Client: The target is 4-phosphopantetheinyl transferase from an Acidobacteriota bacterium, and the binder is a 70-residue minibinder.
Target sequence: MSRDPAVTLAVTLLIVPPPSEADSDLSLLDPGERARAARFTVEHPRRVFITARTALRLALGERLGRNPTSLAFVLGPHGKPKLKPAGETSTSTIQAHFNLSHSGNTIVIALTEGVELGVDVEELDRDTPTERLARRFFTQAEASAVEKAQEKDRNRVFFHCWTAKEAVLKATGSGLTVPVREVEVDPDPDAPPRLLALGGDVTEAGRWTLLRHEVPGRWIATVAYRGEARALVVKHSLPVRG
Starting binder sequence: DDDDERLERILYKLLRIYMSGGDGDDDDDDDDEDPDDILRAARRIIANSDSSDEDSDDMELLRELLDALQ

Here is the predicted structure of the unmutated complex.
């Protein structure tokens, strides 16, 4: 069923509150998610996992009009989770796509309909060897932008490029089939994010939309998908009542 | 050639671990490679290097990322 031409499509970027006592709130997770939570040997990553999957289930449940516990997920060929297509016999009107990313205490979920997407988020305040990383993994133009930036801005330039590249790779579900250098981006962090070439293909790159949300000095998140531009709607997840 | 590809893959995987805060891949990536296996592989590469390898940009980056993940 096609949408009415008047309906505005959007990408939702859901910002999830930092982990707290989410370990005690496994009630929405399925047995597989609970088993994975139990395999973590370090507390912080476990809390991040539980928090992110709980928020995902709540957001999808609300969007689809379904009980969060009834949602089933499958993994794509390279580990990307998706809603199980064959298990949905209800008359849901929304084909939801999502992707998760986290960095330190920052957790984001990107959601939209009708197109597969990727998201990557990175906290900016860390001691990263940005110039060496850019020289090794970025194009010459991108690496030059990192090197030319003032010291205080180098992380921002680097992570603008990095999040854009990773978002594109995650959207394809391809893992490492395209080297990160071959996901070529406009390295100007003050311009809207833009894919310039994908595997050398400028025409294909022009079919992609990149959307960015930045909390200055704290983190950058970039969303990528193949398709026409959509509005980016930033929302905060509400805490689960326990 | 195979050794160069292995080093590049290990460096990239280590970088992704560093970027994710040390807890491994996002849920949407292939999970065939345990982060601990990547860390062990990186340490083995360093342990087996000789003095000429110690001066390479890749080896310096490898050490720097591992130090950051301590």
């Amino acid at each position: 069923m096609s949408r009415d031409p008047a309906v505005t499509l959007a990408v939702t970027l859901l910002i999830v509150p930092p982990p707290s006592e989410a370990d005690s709130d496994l009630s929405l997770l399925d047995p597989g998610e609970r088993a994975r939570a139990a395999r973590f040997t370090v507390e912080h990553p476990r809390r991040v996992f539980i928090t992110a999957r709980t928020a995902l289930r709540l957001a999808l449940g609300e969007r689809l009009g379904r009980n969060p516990t009834s949602l089933a997920f499958v993994l794509g060929p390279h580990g990307k989770p998706k809603l199980k297509p064959a298990g949905e016999t209800s008359t849901s009107t929304i084909q939801a796509h999502f992707n998760l990313s986290h960095s330190g205490n920052t957790i984001v979920i990107a959601l939209t309909e009708g197109v597969e997407l990727g998201v990557d988020v990175e906290e900016l305040d860390r001691d990263t060897p940005t110039e060496r990383l850019a020289r090794r993994f970025f194009t010459q133009a991108e690496a030059s932008a990192v090197e030319k930036a003032q010291e205080k801005d180098r992380n921002r330039v680097f992570f603008h490029c990095w999040t854009a590249k990773e978002a594109v790779l995650k959207a394809t579900g391809s893992g490492l089939t395209v080297p990160v250098r071959e996901v070529e981006v406009d390295p100007d962090p003050d311009a809207p994010p833009r894919l310039l070439a994908l595997g050398g293909d400028v025409t294909e790159a022009g079919r992609w939309t990149l959307l960015r949300h930045e909390v200055p000095g704290r983190w950058i998140a970039t969303v990528a998908y193949r398709g026409e531009a959509r509005a980016l709607v930033v929302k905060h997840s509400l805490p689960v009542r326990g | 050639d195979d050794d160069d590809e292995r080093l590049e893959r290990i460096l990239y995987k280590l970088l992704r671990i560093y970027m994710s805060g040390g807890d491994g891949d996002d849920d949407d990536d292939d999970d065939d490679e345990d982060p601990d296996d990547i860390l062990r592989a990186a340490r083995r590469i360093i342990a087996n290097s000789d003095s000429s390898d110690e001066d390479s940009d890749d080896m310096e980056l490898l050490r720097e990322l591992l130090d950051a993940l301590q």
The structures and binding effects we discuss are all computed predictions, not measurements. The first mutant carries E8Q, in helix 1, and D29N, in a loop. What do those residues touch beforehand?

Consultant: Glu8 lies against the target's Arg136 and forms a salt bridge with it. Asp29 only grazes the target, near His78, Gly79, Lys80 and Lys170. The mutant ranks about level with the starting design, which stays the running best. Gln8 keeps its place against Arg136 and swaps the salt bridge for a hydrogen bond, while Asn29 remains peripheral. Retaining a polar partner for Arg136 may be why little changes.

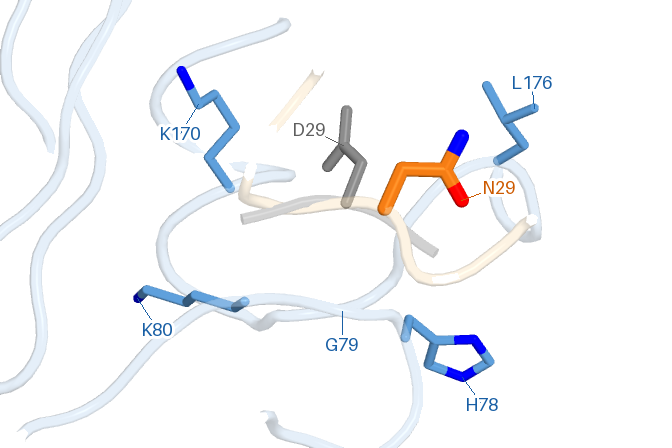
Close-up of D29N, with the old side chain gray, the new one orange and the target's His78, Gly79, Lys80, Lys170 and Leu176 blue. Only one of the repeated predictions is pictured each time, with dashes for its possible hydrogen bonds; a bond that most other predictions lack is treated as absent in the text.

Client: The next mutant combines L15Y and M19W, both in helix 1. In the running best, Leu15 rests against the target's Leu133, Phe137 and Trp162. Met19 covers Glu122, Phe158, Phe159 and Trp162, and its backbone hydrogen-bonds to Arg126. Do larger aromatic side chains help?

Consultant: This pair ranks worse, so neither substitution is kept. Tyr15 holds on to Leu133 but loses Phe137 and Trp162. Trp19 still covers Phe158, Phe159 and Trp162, and reaches Arg126 instead of Glu122. Two bulkier side chains at once may be too much for this surface, though the pair can't be separated.

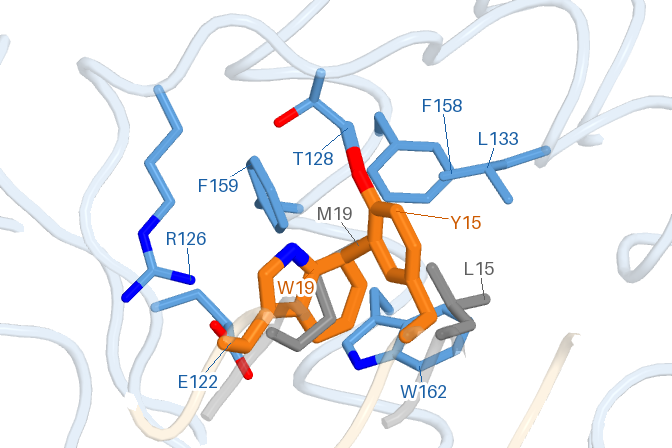
Close-up of M19W and L15Y, with the target's Glu122, Arg126, Thr128, Leu133, Phe158, Phe159 and Trp162.

Client: Now E8D, M19R and D27E together. Glu8 has its salt bridge to Arg136, and Met19 has the mostly greasy contacts you just heard. What about Asp27?

Consultant: Asp27 is a loop residue that touches the target's Phe49 and forms salt bridges with Arg36 and Arg53. The triple mutant is predicted to weaken binding, and the running best stands. Asp8 keeps its salt bridge, and Glu27 keeps only the one to Arg53. Arg19 gains a salt bridge with Glu122 but gives up Phe158 and Phe159. A likely cost is placing a charged side chain where the target offers mostly aromatic surface.

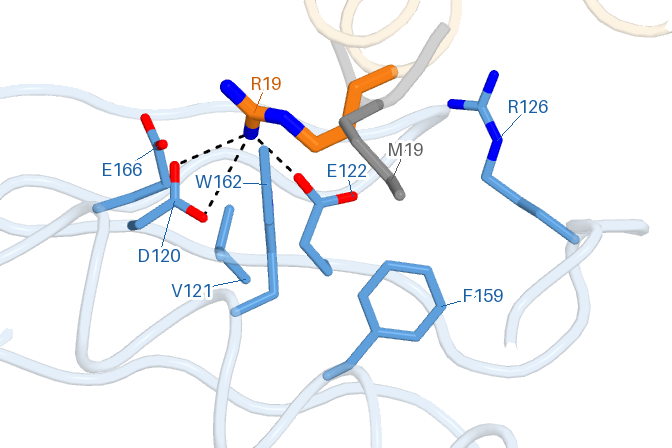
Close-up of M19R, with the target's Asp120, Val121, Glu122, Arg126, Phe159, Trp162 and Glu166.

Client: D28V and D29H come next, side by side in the loop. Asp28 hydrogen-bonds to the target's Asn99 and forms a salt bridge with Lys170, while Asp29 is still at the edge. Does removing two acids matter?

Consultant: Hardly: the mutant is predicted to bind about as well as the running best, which doesn't change. Val28 loses both polar contacts and only brushes His78 and Gly79, and His29 stays marginal. Asp27 also loses its salt bridge with Arg36. The contact list alone would suggest a penalty, so it doesn't explain this result.

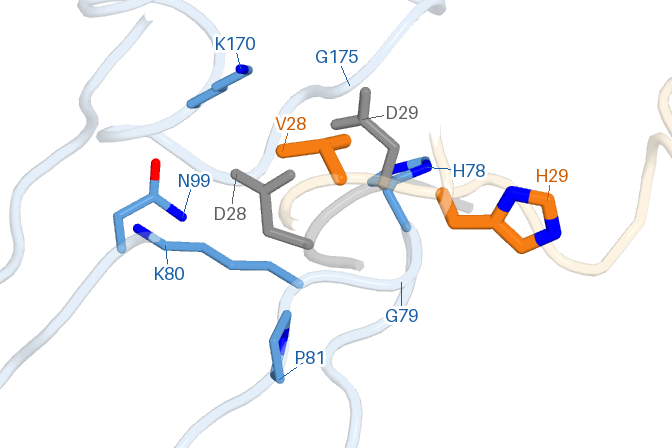
Close-up of D29H and D28V, with the target's His78, Gly79, Lys80, Pro81, Asn99, Lys170 and Gly175.

Client: Then R16M, Y18D and D30T. Arg16, in helix 1, sits against Trp162 and pairs with the target's Glu166. Tyr18, nearby, hydrogen-bonds through its side chain to the backbone of Asp127, and through its own backbone to Arg126. Asp30, in the loop, shares a backbone hydrogen bond with His78. How does the mutant fare?

Consultant: It is a poorer predicted binder, and none of the three is kept. Met16 touches Trp162 and Leu176 but has no charge for Glu166. Asp18 keeps only the backbone bond to Arg126, and Thr30 scarcely meets His78. Asp27's salt bridges disappear too. One plausible factor is the new negative charge at position 18, close to the target's Asp127, but the three changes aren't isolated.

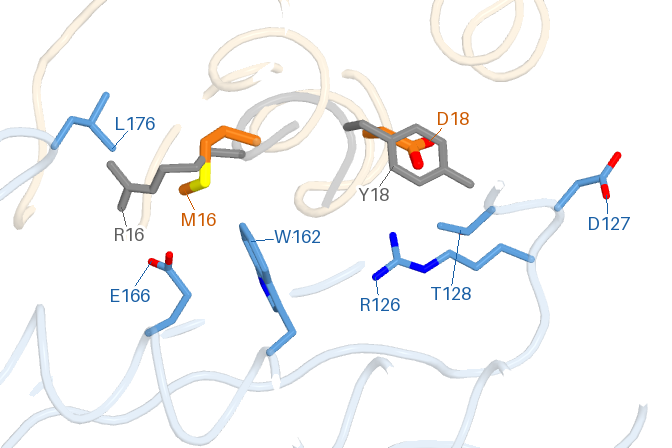
Close-up of R16M and Y18D, with the target's Arg126, Asp127, Thr128, Trp162, Glu166 and Leu176.

Client: Position 16 changes again in R16Q, D26I, D29N. Arg16 has its salt bridge to Glu166, loop residue Asp26 has one to Lys170, and Asp29 has only glancing contacts. Is the outcome different?

Consultant: This time the ranking is about the same as the running best, which remains in place. Gln16 still lies on Trp162 and hydrogen-bonds to Glu166. Ile26 moves against Val48, Leu100 and His102, and Asn29 forms a backbone hydrogen bond with Gly79. Asp27 loses its salt bridges with Arg36 and Arg53. New greasy and polar contacts may offset the lost charge pairs.

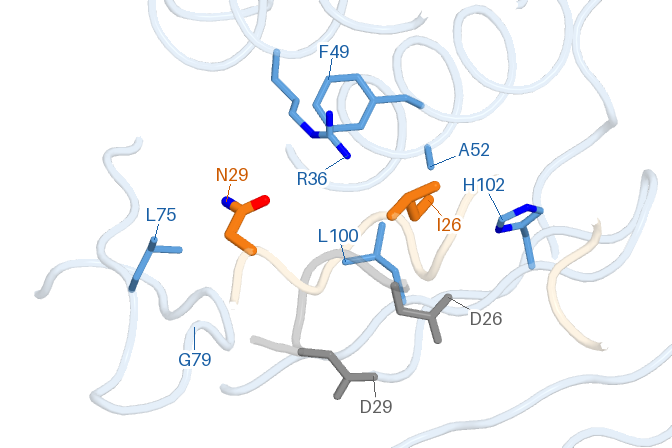
Close-up of D26I and D29N, with the target's Arg36, Phe49, Ala52, Leu75, Gly79, Leu100 and His102.

Client: What about L15R with D30N? Leu15 faces Leu133, Phe137 and Trp162, and Asp30 has its backbone bond to His78.

Consultant: The mutant ranks far worse, and both substitutions are dropped. The prediction no longer settles on a reliable binding arrangement, so there are no new contacts to interpret. My leading suspicion is L15R, which sets a positive charge against greasy target side chains, but D30N changes at the same time.

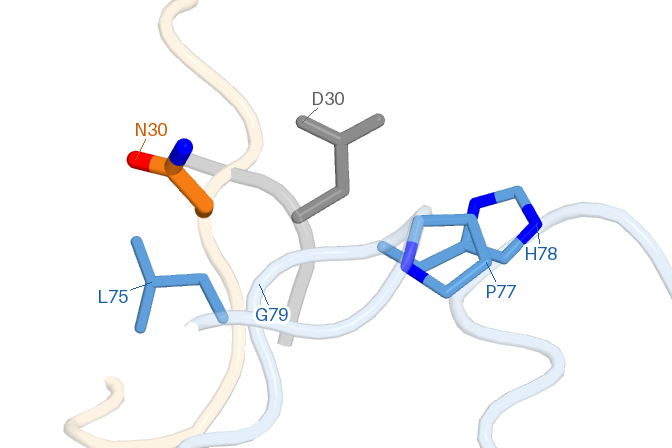
Close-up of D30N, with the target's Leu75, Pro77, His78 and Gly79.

Client: The next mutant joins L11Y in helix 1 to E64M and L65Q in helix 3. Where do the old residues sit?

Consultant: Leu11 lies on the target's Phe137. Glu64 touches Pro129 and forms a salt bridge with Arg132, and Leu65 just reaches Leu133. The combination is a much poorer predicted binder, again without a dependable bound structure, and the running best holds. E64M removes the acid that pairs with Arg132, which could contribute, but three changes together leave the cause open.

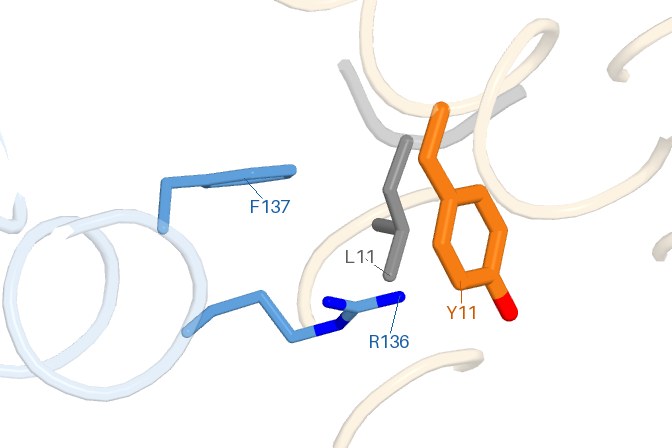
Close-up of L11Y, with the target's Arg136 and Phe137.

Client: Now Y18F and E60R. Tyr18 has its side-chain hydrogen bond to the backbone of Asp127, and Glu60, in helix 3, has a salt bridge to the target's Arg132. Can the binder spare both?

Consultant: By the prediction, yes: the mutant ranks level with the running best, though it doesn't replace it. Phe18 touches Thr128 and keeps the backbone bond to Arg126. Arg60 now sits near Arg132, like charge beside like. Glu64 also touches Arg132, which may help soften that clash.

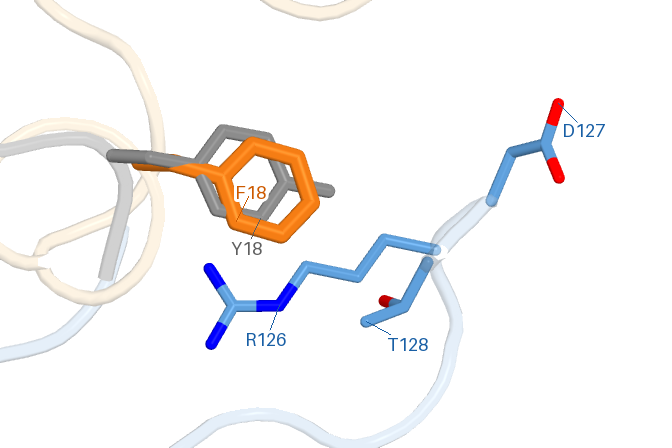
Close-up of Y18F, with the target's Arg126, Asp127 and Thr128.

Client: L15V, M19F and D23E come as a set. Leu15 and Met19 have the helix 1 contacts already described, and loop residue Asp23 touches the target's Pro45. Where does this one land?

Consultant: It ranks better and becomes the running best, so Val15, Phe19 and Glu23 are all carried forward. Val15 covers Leu133 and Trp162 but no longer Phe137. Phe19 keeps Met19's contacts and adds Thr128, while Glu23 still touches Pro45. Asp27's salt bridge with Arg36 is lost. Phe19 may suit the aromatic Phe158, Phe159 and Trp162 while being less bulky than Trp, but the gain belongs to the set.

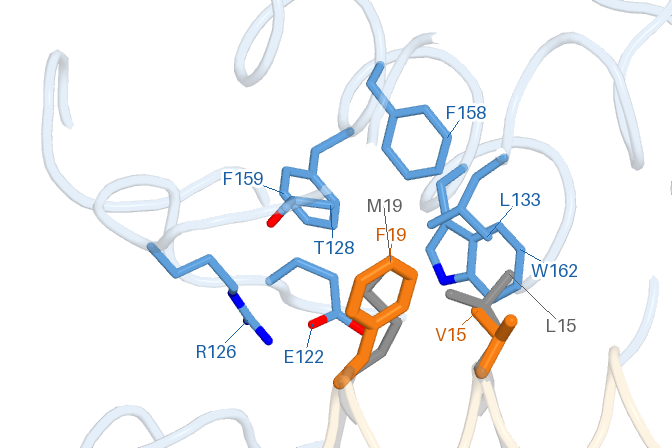
Close-up of M19F and L15V, with the target's Glu122, Arg126, Thr128, Leu133, Phe158, Phe159 and Trp162.

Client: From that design, S49H and D57E. Does either old residue do much?

Consultant: Ser49, in a loop, has no lasting contact with the target, and Asp57, in helix 3, merely skims Arg132. The mutant ranks about the same, so neither substitution is adopted. His49 remains idle. Glu57 gains a hydrogen bond to Arg132 through its backbone, not its side chain. With so little altered at the interface, a flat result is unsurprising.

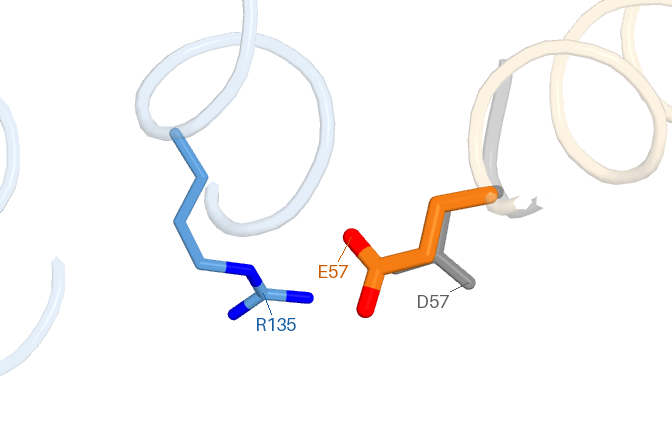
Close-up of D57E, with the target's Arg135.

Client: L11V, D27Q and D28T follow. Leu11 still covers Phe137. In this running best, Asp27 lightly meets Lys80, Pro81 and Leu100, and Asp28 skims Phe49. What does the prediction say?

Consultant: The mutant is predicted to destabilize the complex, and the running best is retained. Val11 still touches Phe137. Gln27 lies on Pro81 and Leu100 and hydrogen-bonds to Asn99, Thr28 grazes His78, and Asp30 regains its backbone bond to His78. More contacts don't mean a better rank here. The smaller Val11 may cover Phe137 less well, though that is only a guess among three changes.

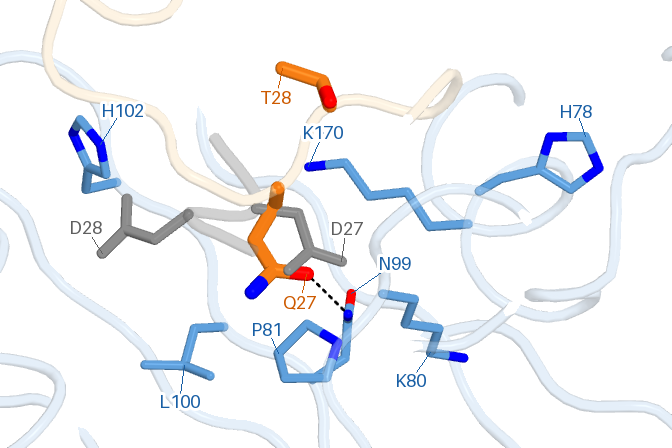
Close-up of D27Q and D28T, with the target's His78, Lys80, Pro81, Asn99, Leu100, His102 and Lys170.

Client: D57E returns, now with L65F. Both positions are in helix 3, and neither old side chain has a firm hold on the target. Does the new partner change the result?

Consultant: Yes, this mutant is a better predicted binder and the new running best, so Glu57 and Phe65 are carried forward. Glu57 touches Arg132 and forms a salt bridge with Arg135, and Phe65 covers Pro129 and Leu133. Some contacts vanish, including Glu60's salt bridge with Arg132. Since D57E beside S49H made little difference, the larger greasy surface of Phe65 is a reasonable suspect, but L65F isn't tested alone.

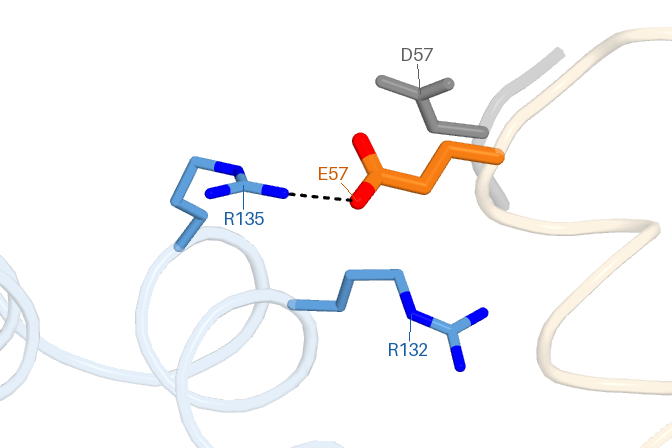
Close-up of D57E, with the target's Arg132 and Arg135.

Client: Next, D30A, D36E and Q70S. What are these residues doing in the updated design?

Consultant: Asp30 makes slight contact with His78, Lys80 and Lys170. Asp36, in helix 2, and Gln70, at the chain's end, don't engage the target. The mutant ranks about even, and the running best is unchanged. Ala30 still skims His78, and the other two stay uninvolved. Ser20's backbone bond to His102 is lost. Changes this far from the main contacts would be expected to matter little.

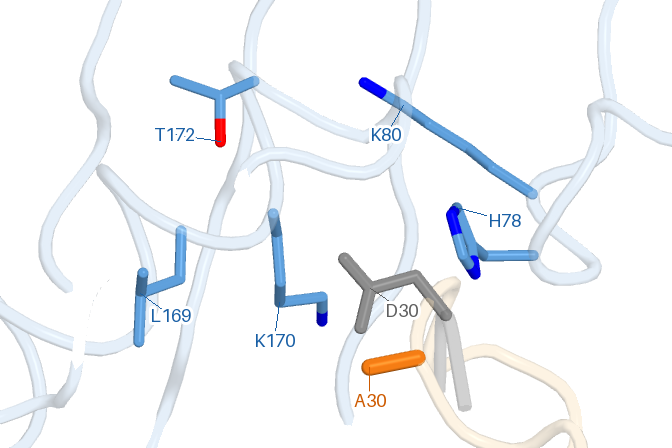
Close-up of D30A, with the target's His78, Lys80, Leu169, Lys170 and Thr172.

Client: D27S with P35A tests the loop again. In this running best Asp27 forms salt bridges with the target's Arg36 and Arg53 and touches Phe49 and Leu100, while Pro35, in helix 2, is clear of the target. Is Asp27 essential?

Consultant: Apparently not in this model. Predicted binding is about the same, and the substitutions aren't taken up. Ser27 gives up both salt bridges for light contact with residues such as Pro81, Leu100 and Ser101, and Ala35 touches nothing. The listed contacts don't explain why losing two charge pairs costs so little.

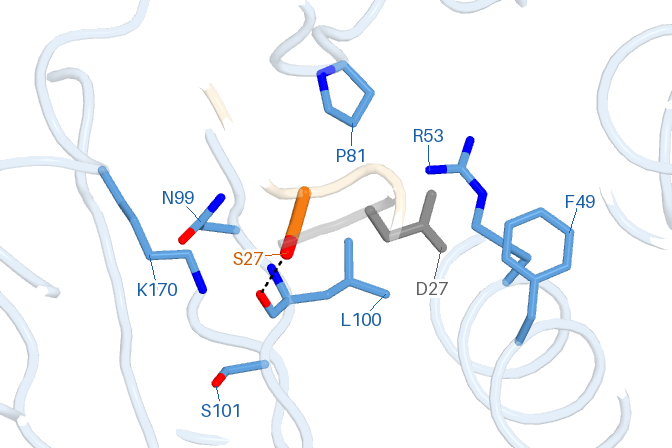
Close-up of D27S, with the target's Phe49, Arg53, Pro81, Asn99, Leu100, Ser101 and Lys170.

Client: Then D27M, L61H and E64Y. Asp27 has the same salt bridges. In helix 3, Leu61 covers Pro129, Arg132 and Leu133, and Glu64 pairs with Arg132. How does it rank?

Consultant: Far worse than the running best, which stays. Met27 only skims Arg36 and Arg39. His61 keeps Pro129 and Arg132 but loses Leu133. Tyr64 touches Pro129 and hydrogen-bonds to the backbone of Asp127, and Glu60 takes over a salt bridge with Arg132. Replacing greasy Leu61 with a more polar side chain may hurt beside Leu133, but the blame can't be assigned within the trio.

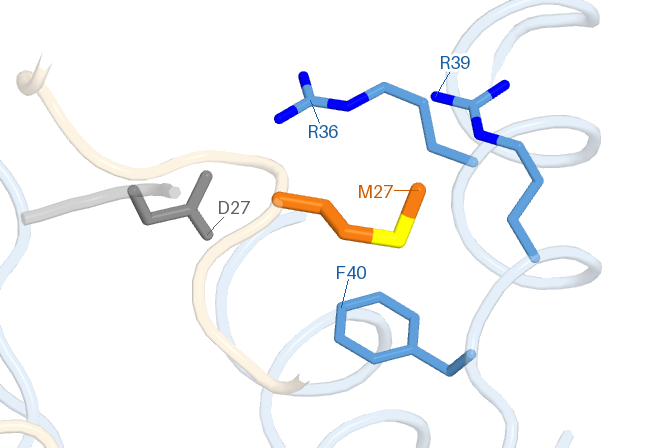
Close-up of D27M, with the old binder laid onto the new pose and the target's Arg36, Arg39 and Phe40.

Client: And D1S, G24P and D36E? Do any of the old residues meet the target?

Consultant: None makes a lasting contact; Gly24 is in the loop after helix 1. The mutant ranks about the same, and the running best is kept. Pro24 just reaches His102, Ser1 and Glu36 remain away from the target, and Asp27 no longer touches Phe49. The near absence of direct contact at all three positions fits the small effect.

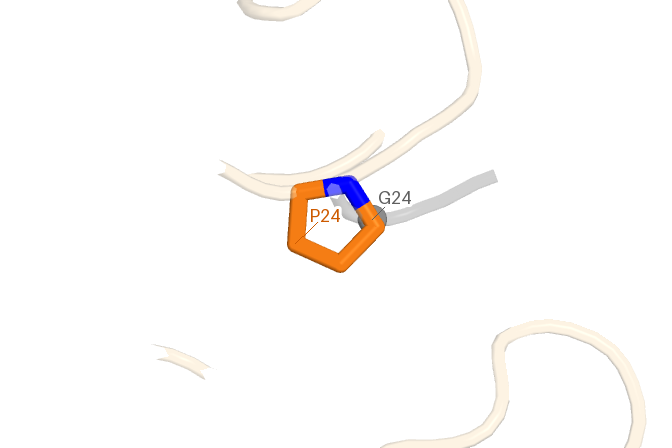
Close-up of G24P, with no target residue close enough to be drawn.

Client: Which design comes out on top?

Consultant: The one with L15V, M19F, D23E, D57E and L65F, which ranks far better than the starting design.
Final binder sequence: DDDDERLERILYKLVRIYFSGGEGDDDDDDDDEDPDDILRAARRIIANSDSSDEDSEDMELLREFLDALQ

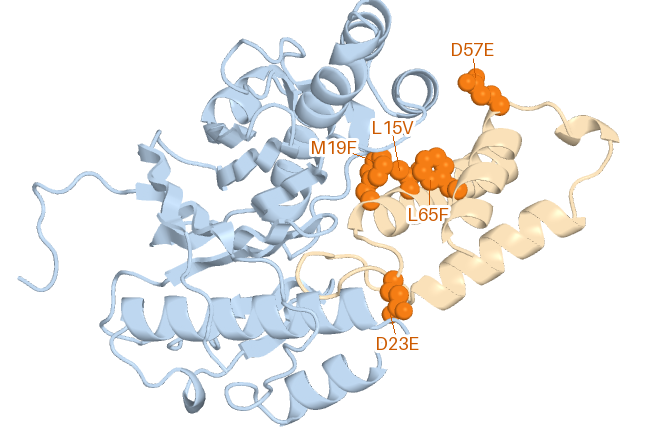
The whole final complex, with the target pale blue, the binder pale orange and the side chains that differ from the start shown as orange spheres.

Client: So what does this target want from a binder?

Consultant: The predictions favor a greasy strip on helix 1, flanked by charge. Leu11 faces Phe137, Val15 faces Leu133 and Trp162, and Phe19 covers Phe158, Phe159 and Trp162. They favor moderate size here: mutants with Tyr at 11 or 15, or Trp at 19, do worse, always in combination. Arg at 15 or 19 also appears only in losing mutants.

Around that strip, polar partners matter. Glu8 meets Arg136, where Gln is tolerated, and Arg16 meets Glu166, where Gln also serves. Position 18 accepts Tyr or Phe, while Asp there is suspect.

Helix 3 should offer acids to the arginines: Glu57 to Arg135, Asp58 to Arg136 and Glu64 to Arg132. Leu61 and Phe65 supply greasy cover for Pro129 and Leu133. Both mutants that replace Glu64 fall far behind, though never on that change alone.

The acidic loop suits Arg36 and Arg53, yet it is forgiving: D27S, D28V and D30A each sit in mutants that hold level. The predictions therefore favor protecting the two helical faces first, and avoiding charge against the aromatic surface or the loss of acids facing Arg132.